# Fitting a nanobody to a Treponema adenylyltransferase

A surface that mixes oily and polar groups poses a double problem: a binder must cover the hydrophobic side chains while replacing the hydrogen bonds that polar groups lose when water leaves. The site on this probable nicotinate-nucleotide adenylyltransferase from Treponema sp. was such a surface, with leucines and aromatic rings set among polar side chains and exposed backbone.

Target sequence: MKIAVLGGSFNPIHIGHLALADEVCSVLHYDKLLFIPTYKPPHKEMADSVSAQQRLEMVNLACMEDGRFEVESCEIDRGGLSYTYDTILHLQEKYSGVLEGKIGLVMGDDLLPGFHLWNHASDIASMCQLILAKRPFKKEKGSHANKDKGDYGKVAYATTDLDGNTLYDVNKDPLFKDALSIQNPELMVSSTEIRRRVAEGKPFKYLVPPSVFRYINERAIYGSNCINK

Starting nanobody (VHH) sequence: QLQLVESGGGLVQAGGSLRLSCTASGFTYAAGWFRQGPGKEREFVASISGDGGSTYYADSVKGRFTISRDNAKNTLYLQMNSLKSEDTAVYYCATPDGEAGNIFLPEGMSYWGKGTRVTVSS

This is the structural model for those sequences.
């Protein structure tokens, strides 16, 4: 069984996450993709007005519509600081009887400039197949040049300051030497925008799975009042 | 909410040294120092991994500044040596929310201190 993982807050999970998961499974031939909601400290949960259990439930509802997808609660169950290294070790043990090859670690290209500072980053890069995904994001004042020379070629990034000086170049970091790029669709959808739309009474029905849409409204989370609309 | 408090700023003559501290109310992942000079945008100074094993520096401070951390005290340090007038700025410590974010850009940080002022006179 080839297993990939996608970490995130999933607050809520949305069609951008699902399109990425579908691409990983369909194009790179992973049998299963695990959605792994991150732990949030209690003060952060209060600020978001959503519990860890509610995030897990929404991810689980989304996964029920596709047999390739599964929610993995290990980061939330562990609590406290959650390092991806510990998650990978846990999953290697959990799936040791059925795991084929390396766990695919899906990373949005917005995460690449900081990966070298992750706890045990070199071990993660050797233990996993890194899968570099295109993520839609607001253009920063630096340049994010991205060129893929093939379906699974490397993605090149350089982060620059306002004066054009290079701060970090992904191409020069050996941590990504064996990384695979995917040509996933870049959907202009974010959890932050969805939360804002729900709070303002704006439409969001087609930005999330139908089961997640119903869950948000029935539980009145993110400030939803759609029960009466 | 995670709180970050900087200290150790002040007035110093060119060629002098200062040590900045940043105390966090809880554990942090990777963290860094940024600075904002008069009339300028915030810019990256230095960063350090959560375990302290890896560091990165802006070219303008390499060889003069040293970032370190003491996780038992939830404290981040910036040792600044051979200070120049262009180092005059408000210095901020910052950390992302979890492992995510572009640590070289202010937009990649989720938590910020209020800053400590460093003035280098010639």
């Amino acid at each position: 069984m080839k297993i990939a993982v996608l970490g995130g807050s999933f607050n809520p999970i949305h069609i951008g996450h699902l399109a990425l998961a579908d691409e990983v499974c369909s194009v790179l031939h992973y049998d299963k993709l695990l959605f792994i909601p991150t732990y949030k400290p209690p003060h952060k949960e209060m600020a978001d007005s959503v519990s860890a259990q509610q995030r897990l439930e929404m991810v689980n509802l989304a996964c029920m519509e596709d047999g390739r997808f599964e929610v993995e609660s290990c980061e939330i169950d562990r609590g406290g600081l959650s390092y991806t290294y510990d998650t990978i070790l846990h999953l290697q043990e959990k799936y040791s009887g059925v795991l084929e090859g390396k766990i695919g670690l899906v990373m949005g290209d917005d995460l690449l400039p900081g990966f070298h500072l992750w706890n045990h980053a070199s071990d993660i890069a050797s233990m996993c197949q890194l899968i570099l995904a295109k993520r839609p994001f607001k253009k920063e004042k630096g340049s994010h040049a991205n060129k893929d020379k093939g379906d699974y070629g490397k993605v090149a990034y350089a982060t620059t300051d306002l004066d054009g000086n290079t701060l970090y170049d992904v191409n020069k970091d050996p941590l990504f030497k064996d990384a695979l790029s995917i040509q996933n669709p870049e959907l202009m959808v974010s959890s932050t925008e969805i939360r804002r739309r729900v709070a303002e009474g704006k439409p969001f029905k087609y930005l999330v799975p139908p089961s997640v849409f119903r869950y948000i409204n029935e539980r009145a989370i993110y400030g939803s009042n759609c029960i009466n609309k | 909410q995670l709180q970050l408090v900087e200290s150790g700023g002040g007035l110093v003559q060119a060629g002098g040294s200062l040590r900045l501290s940043c105390t966090a109310s809880g554990f942090t992942y990777a963290a860094g120092w940024f600075r904002q000079g008069p009339g300028k945008e915030r810019e990256f100074v230095a960063s350090i991994s959560g375990d302290g094993g890896s560091t990165y520096y802006a070219d303008s401070v390499k060889g003069r500044f040293t970032i370190s951390r003491d996780n038992a005290k939830n404290t981040l340090y910036l040792q600044m040596n051979s200070l120049k007038s262009e180092d005059t700025a408000v210095y901020y410590c910052a950390t992302p929310d979890g492992e995510a974010g572009n640590i070289f850009l202010p937009e990649g940080m989720s938590y910020w201190g209020k800053g400590t002022r460093v003035t280098v006179s010639s």

All structures and outcomes were computed rather than measured, with each effect judged by comparing predicted interfaces. Every variant was built on, and compared with, the current lead, initially the starting nanobody. Numbering is sequential along each chain and follows no antibody scheme.

## D51L

Binder D51 only grazed target N119. Replacing it with leucine was disfavored by the calculation, and the starting design stayed. The leucine rested against target Y83 and N119, but an oily group may have been a poor neighbor for the asparagine's polar amide.

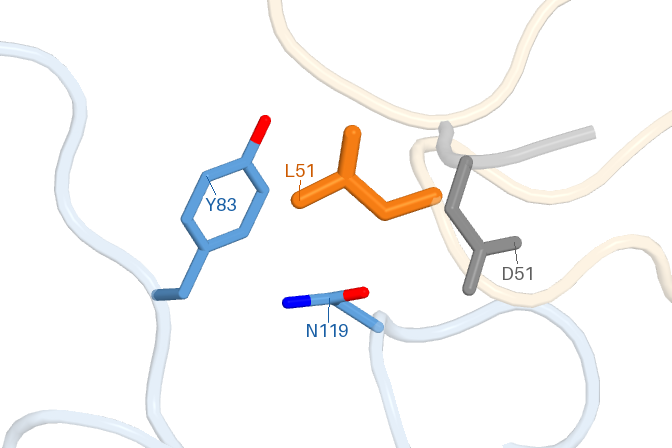
D51L beside target Y83 and N119, with the old side chain gray, the new one orange and target residues blue. Dashes in these pictures mark polar contacts in a single prediction; the discussion ignores those that don't recur across predictions.

## E99I and L105Y

This variant combined E99I with L105Y. Binder E99 lay against target Y83 and W118, hydrogen-bonded to the side chain and backbone of T84, and bonded through its own backbone to W118. Binder L105 touched target T159.

The pair was predicted to diminish binding sharply and was dropped. No reliable bound arrangement emerged. Losing the glutamate's hydrogen bonds was a plausible cause, although neither mutation was tested alone.

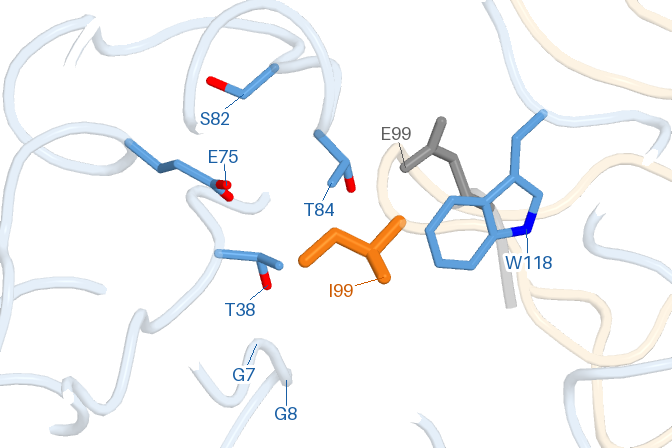
E99I with nearby target residues, including S82, T84 and W118.

## A100G

Glycine replaced binder A100, which had brushed target L111. The calculation favored this variant, and it became the current lead. Contact with L111 remained marginal, while binder E107 gained contact with target K141. Removing the methyl group may have let the loop settle more comfortably.

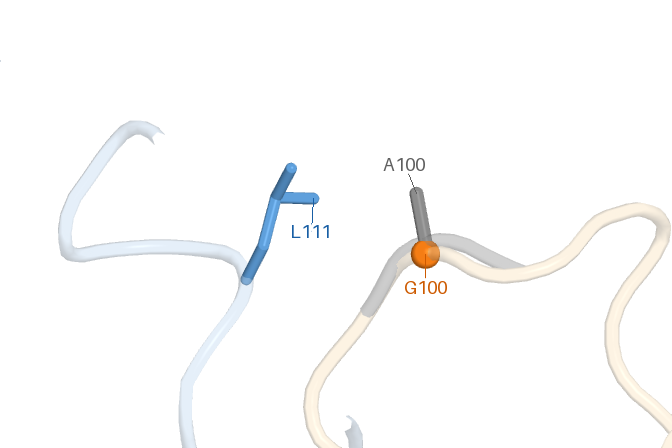
A100G beside target L111.

## F104L

Binder F104, whose ring touched target P113, H116, L167 and Y168, was changed to leucine. A large boost in binding was predicted, and F104L joined A100G in the current lead.

Leucine retained only the Y168 contact, but the backbone of binder D51 gained a hydrogen bond to target N119. The smaller side chain perhaps allowed better seating elsewhere, a reminder that touching more residues need not mean fitting better.

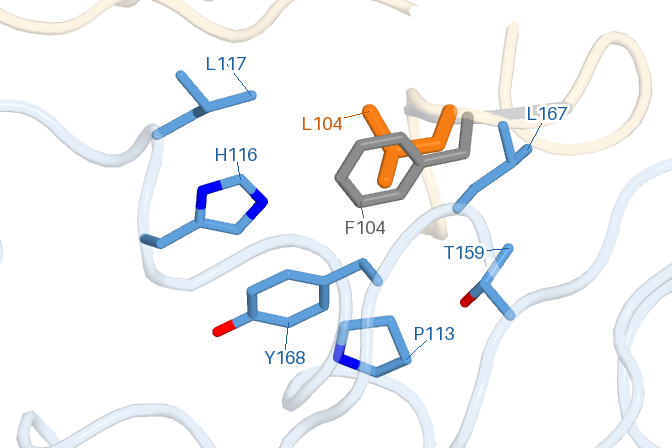
F104L among target P113, H116, L117, T159, L167 and Y168.

## A30Y

Binder A30, in faint contact with target L117, became tyrosine. This mutation was strongly disfavored and was set aside. Tyrosine touched L117 just as faintly, so the contacts did not explain the result.

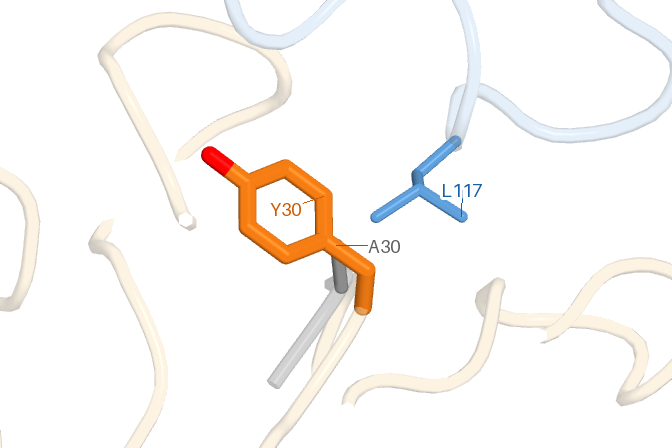
A30Y near target L117.

## G50M

Methionine replaced binder G50, whose backbone hydrogen-bonded to target N119. Predicted binding fell steeply, so glycine stayed. Methionine merely skimmed target Y83, L117 and N119, and binder positions 50 and 51 both lost their backbone bonds to N119. Adding a side chain probably disturbed the close approach those bonds required.

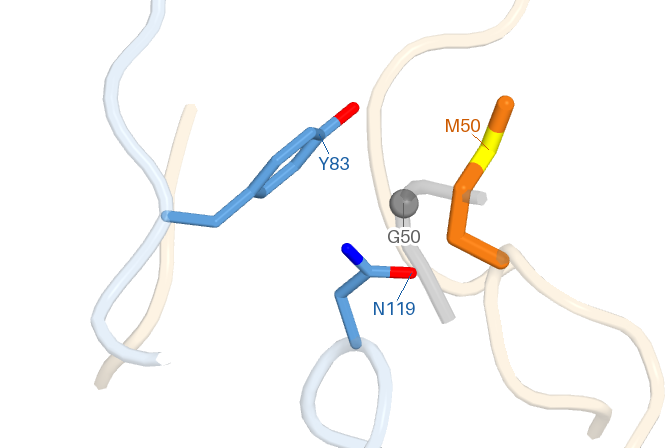
G50M with target Y83 and N119.

## N102S

Binder N102 leaned on target P113 and hydrogen-bonded to T159. The calculation heavily disfavored shortening it to serine, and the current lead stood. Serine preserved the P113 contact but lost the hydrogen bond, presumably because its hydroxyl could not reach as far as the amide.

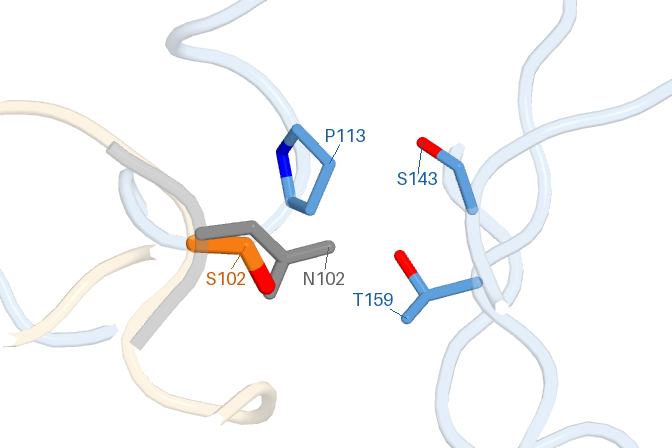
N102S with target P113, S143 and T159.

## Y29V

Binder Y29 lay across target L81, S82 and Y83 and hydrogen-bonded to the S82 backbone. Substituting valine was predicted to diminish binding greatly, so tyrosine was retained. Valine reached only Y83, suggesting that the ring's breadth, its hydroxyl or both mattered along this target loop.

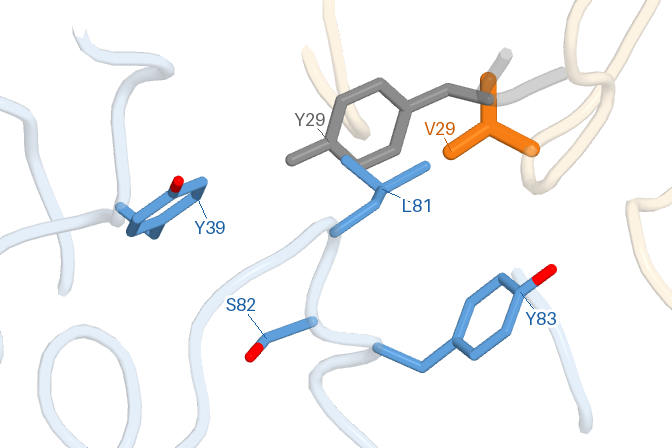
Y29V with target Y39, L81, S82 and Y83.

## Y56F and L105I

This variant paired Y56F with L105I. Binder Y56 contacted target H116, L117, L167 and Y168 and hydrogen-bonded to the L167 backbone, while binder L105 touched target T159.

Together the mutations were predicted to boost binding, and both entered the current lead. Phenylalanine gave up the hydrogen bond and H116 but stayed against L117, L167 and Y168, a largely hydrophobic patch that plausibly suited a bare ring. Binder I105 met target S143, and binder E43 gained contact with target L162. Neither mutation could be credited separately.

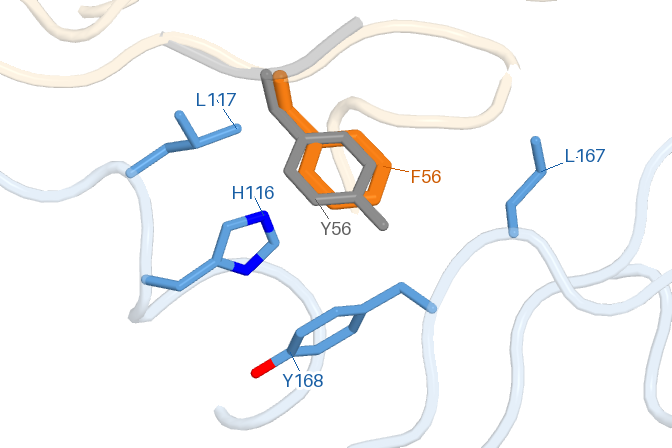
Y56F among target H116, L117, L167 and Y168.

## S47L

Leucine replaced binder S47, which had only light contact with target L117. The variant was strongly disfavored and went no further.

Leucine settled against L117, and contacts appeared elsewhere, including a hydrogen bond from binder E99 to the target N119 backbone. However, binder G50 and D51 lost their backbone bonds to N119, and binder F27 left target L81. The extra bulk seemed to shift the nanobody at a net cost.

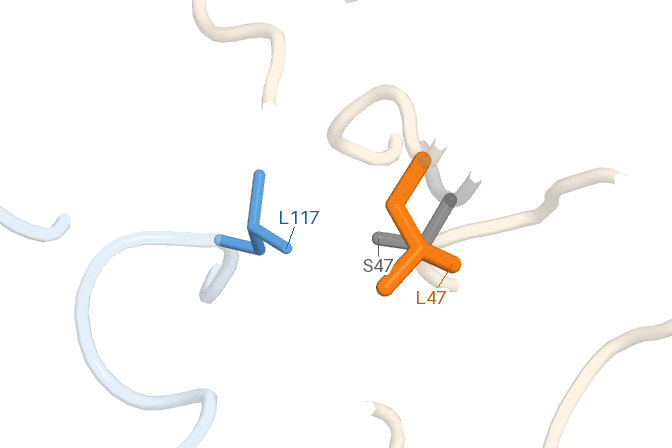
S47L beside target L117.

## G50T

Binder G50, with its backbone hydrogen bond to target N119, was next changed to threonine. The calculation predicted much weaker binding, and the mutation was discarded.

Threonine contacted target Y83 and N119, but both backbone bonds to N119 vanished, and binder F56 lost target L117. Two quite different side chains had now broken the same bonds, suggesting a need for glycine's small size or backbone freedom.

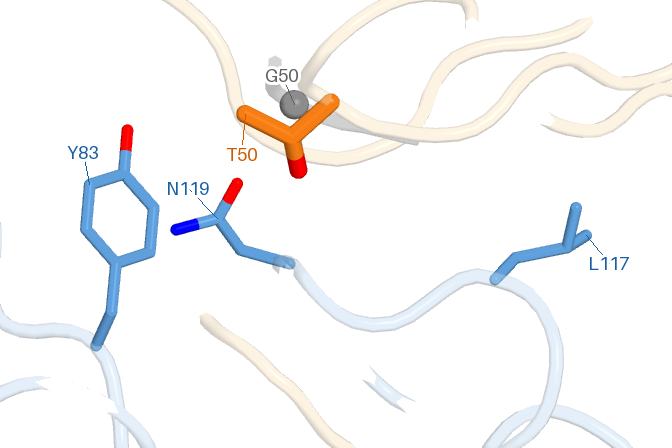
G50T with target Y83, L117 and N119.

## F27L

Binder F27, resting on target L81, became leucine. Predicted binding was essentially unchanged, and the current lead kept phenylalanine. Leucine found no consistent partner, but neighboring binder T28 now lay against target L81 and Y83, possibly compensating.

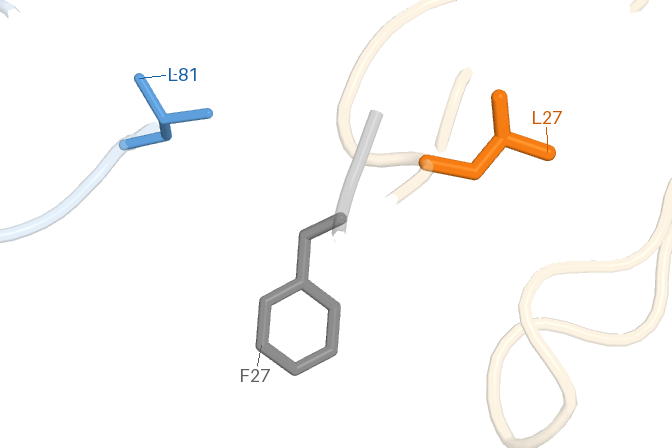
F27L near target L81.

## T28V

Binder T28 skirted target L81 and Y83. Exchanging it for the similarly shaped valine was neither favored nor disfavored, and the mutation was not adopted. Valine made the same glancing contacts, while binder E99 added packing against target T84. The threonine hydroxyl apparently contributed little.

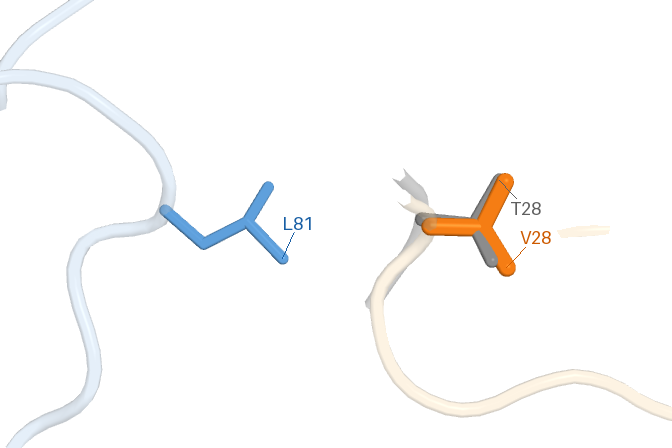
T28V near target L81.

## G100L

Leucine replaced binder G100, which scarcely reached target L111. The calculation disfavored this by a wide margin, leaving glycine in place. Leucine made fuller contact with L111, and binder D97 added packing against target K44. Yet glycine had now outranked both alanine and leucine, suggesting that room or flexibility mattered more here than hydrophobic contact.

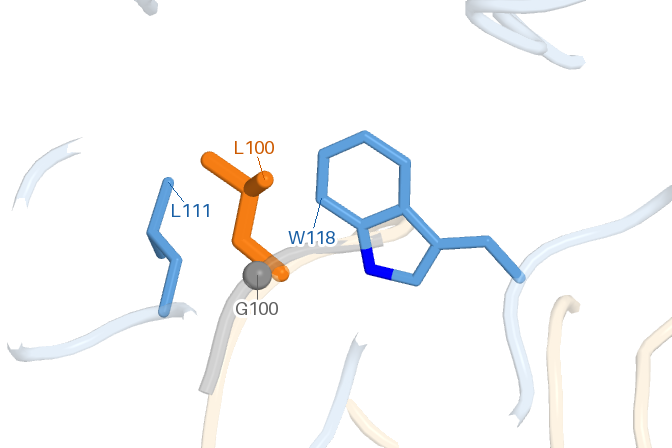
G100L with target L111 and W118.

## Y111N

Binder Y111, hydrogen-bonded to target H43, was changed to asparagine. The prediction hardly moved, and the current lead was retained. Asparagine made no lasting target contact, so the original bond may have offered little advantage over bonding to water.

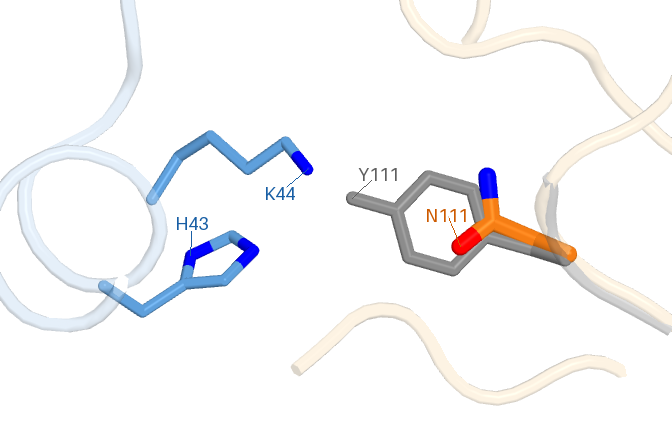
Y111N with target H43 and K44.

## The final design

The best design overall carried Y56F, A100G, F104L and L105I. It was strongly favored over the start, and its interface was predicted with confidence.

Final sequence: QLQLVESGGGLVQAGGSLRLSCTASGFTYAAGWFRQGPGKEREFVASISGDGGSTFYADSVKGRFTISRDNAKNTLYLQMNSLKSEDTAVYYCATPDGEGGNILIPEGMSYWGKGTRVTVSS

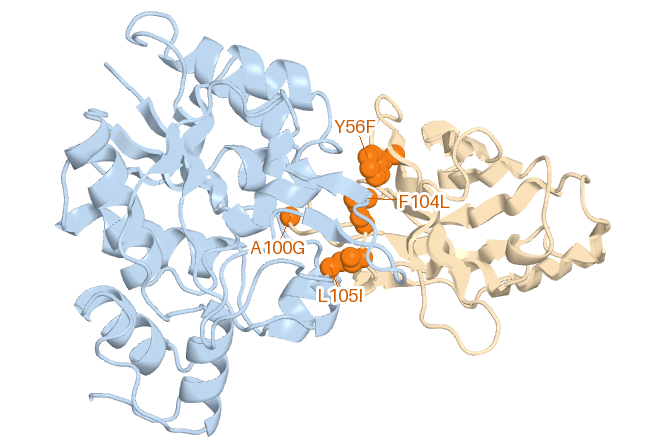
The final complex, with the target pale blue, the binder pale orange and side chains that differ from the start as orange spheres.

## What this target wants from a binder

The predictions favored side chains with the reach to pack and hydrogen-bond at once: binder Y29 along target L81 to Y83, and binder N102 at target P113 and T159. Binder E99 appeared to play a similar role at target T84 and W118, though it was changed only in a pair. Binder D97 formed a salt bridge with target K44, and binder S49 and I103 covered target L117, but these were never varied.

Elsewhere, the calculation preferred restraint in size. It favored glycine at binder positions 50 and 100, aspartate over leucine at 51, and leucine over phenylalanine at 104. Hydrophobic F56 and I105 were favored jointly, while positions 27, 28 and 111 tolerated the replacements tried.

The predictions argued against shortening binder residues 29 or 102 and against adding bulk at 30, 47, 50 or 100. Every variant that broke the backbone bonds from binder positions 50 and 51 to target N119 was strongly disfavored, even when it gained other contacts.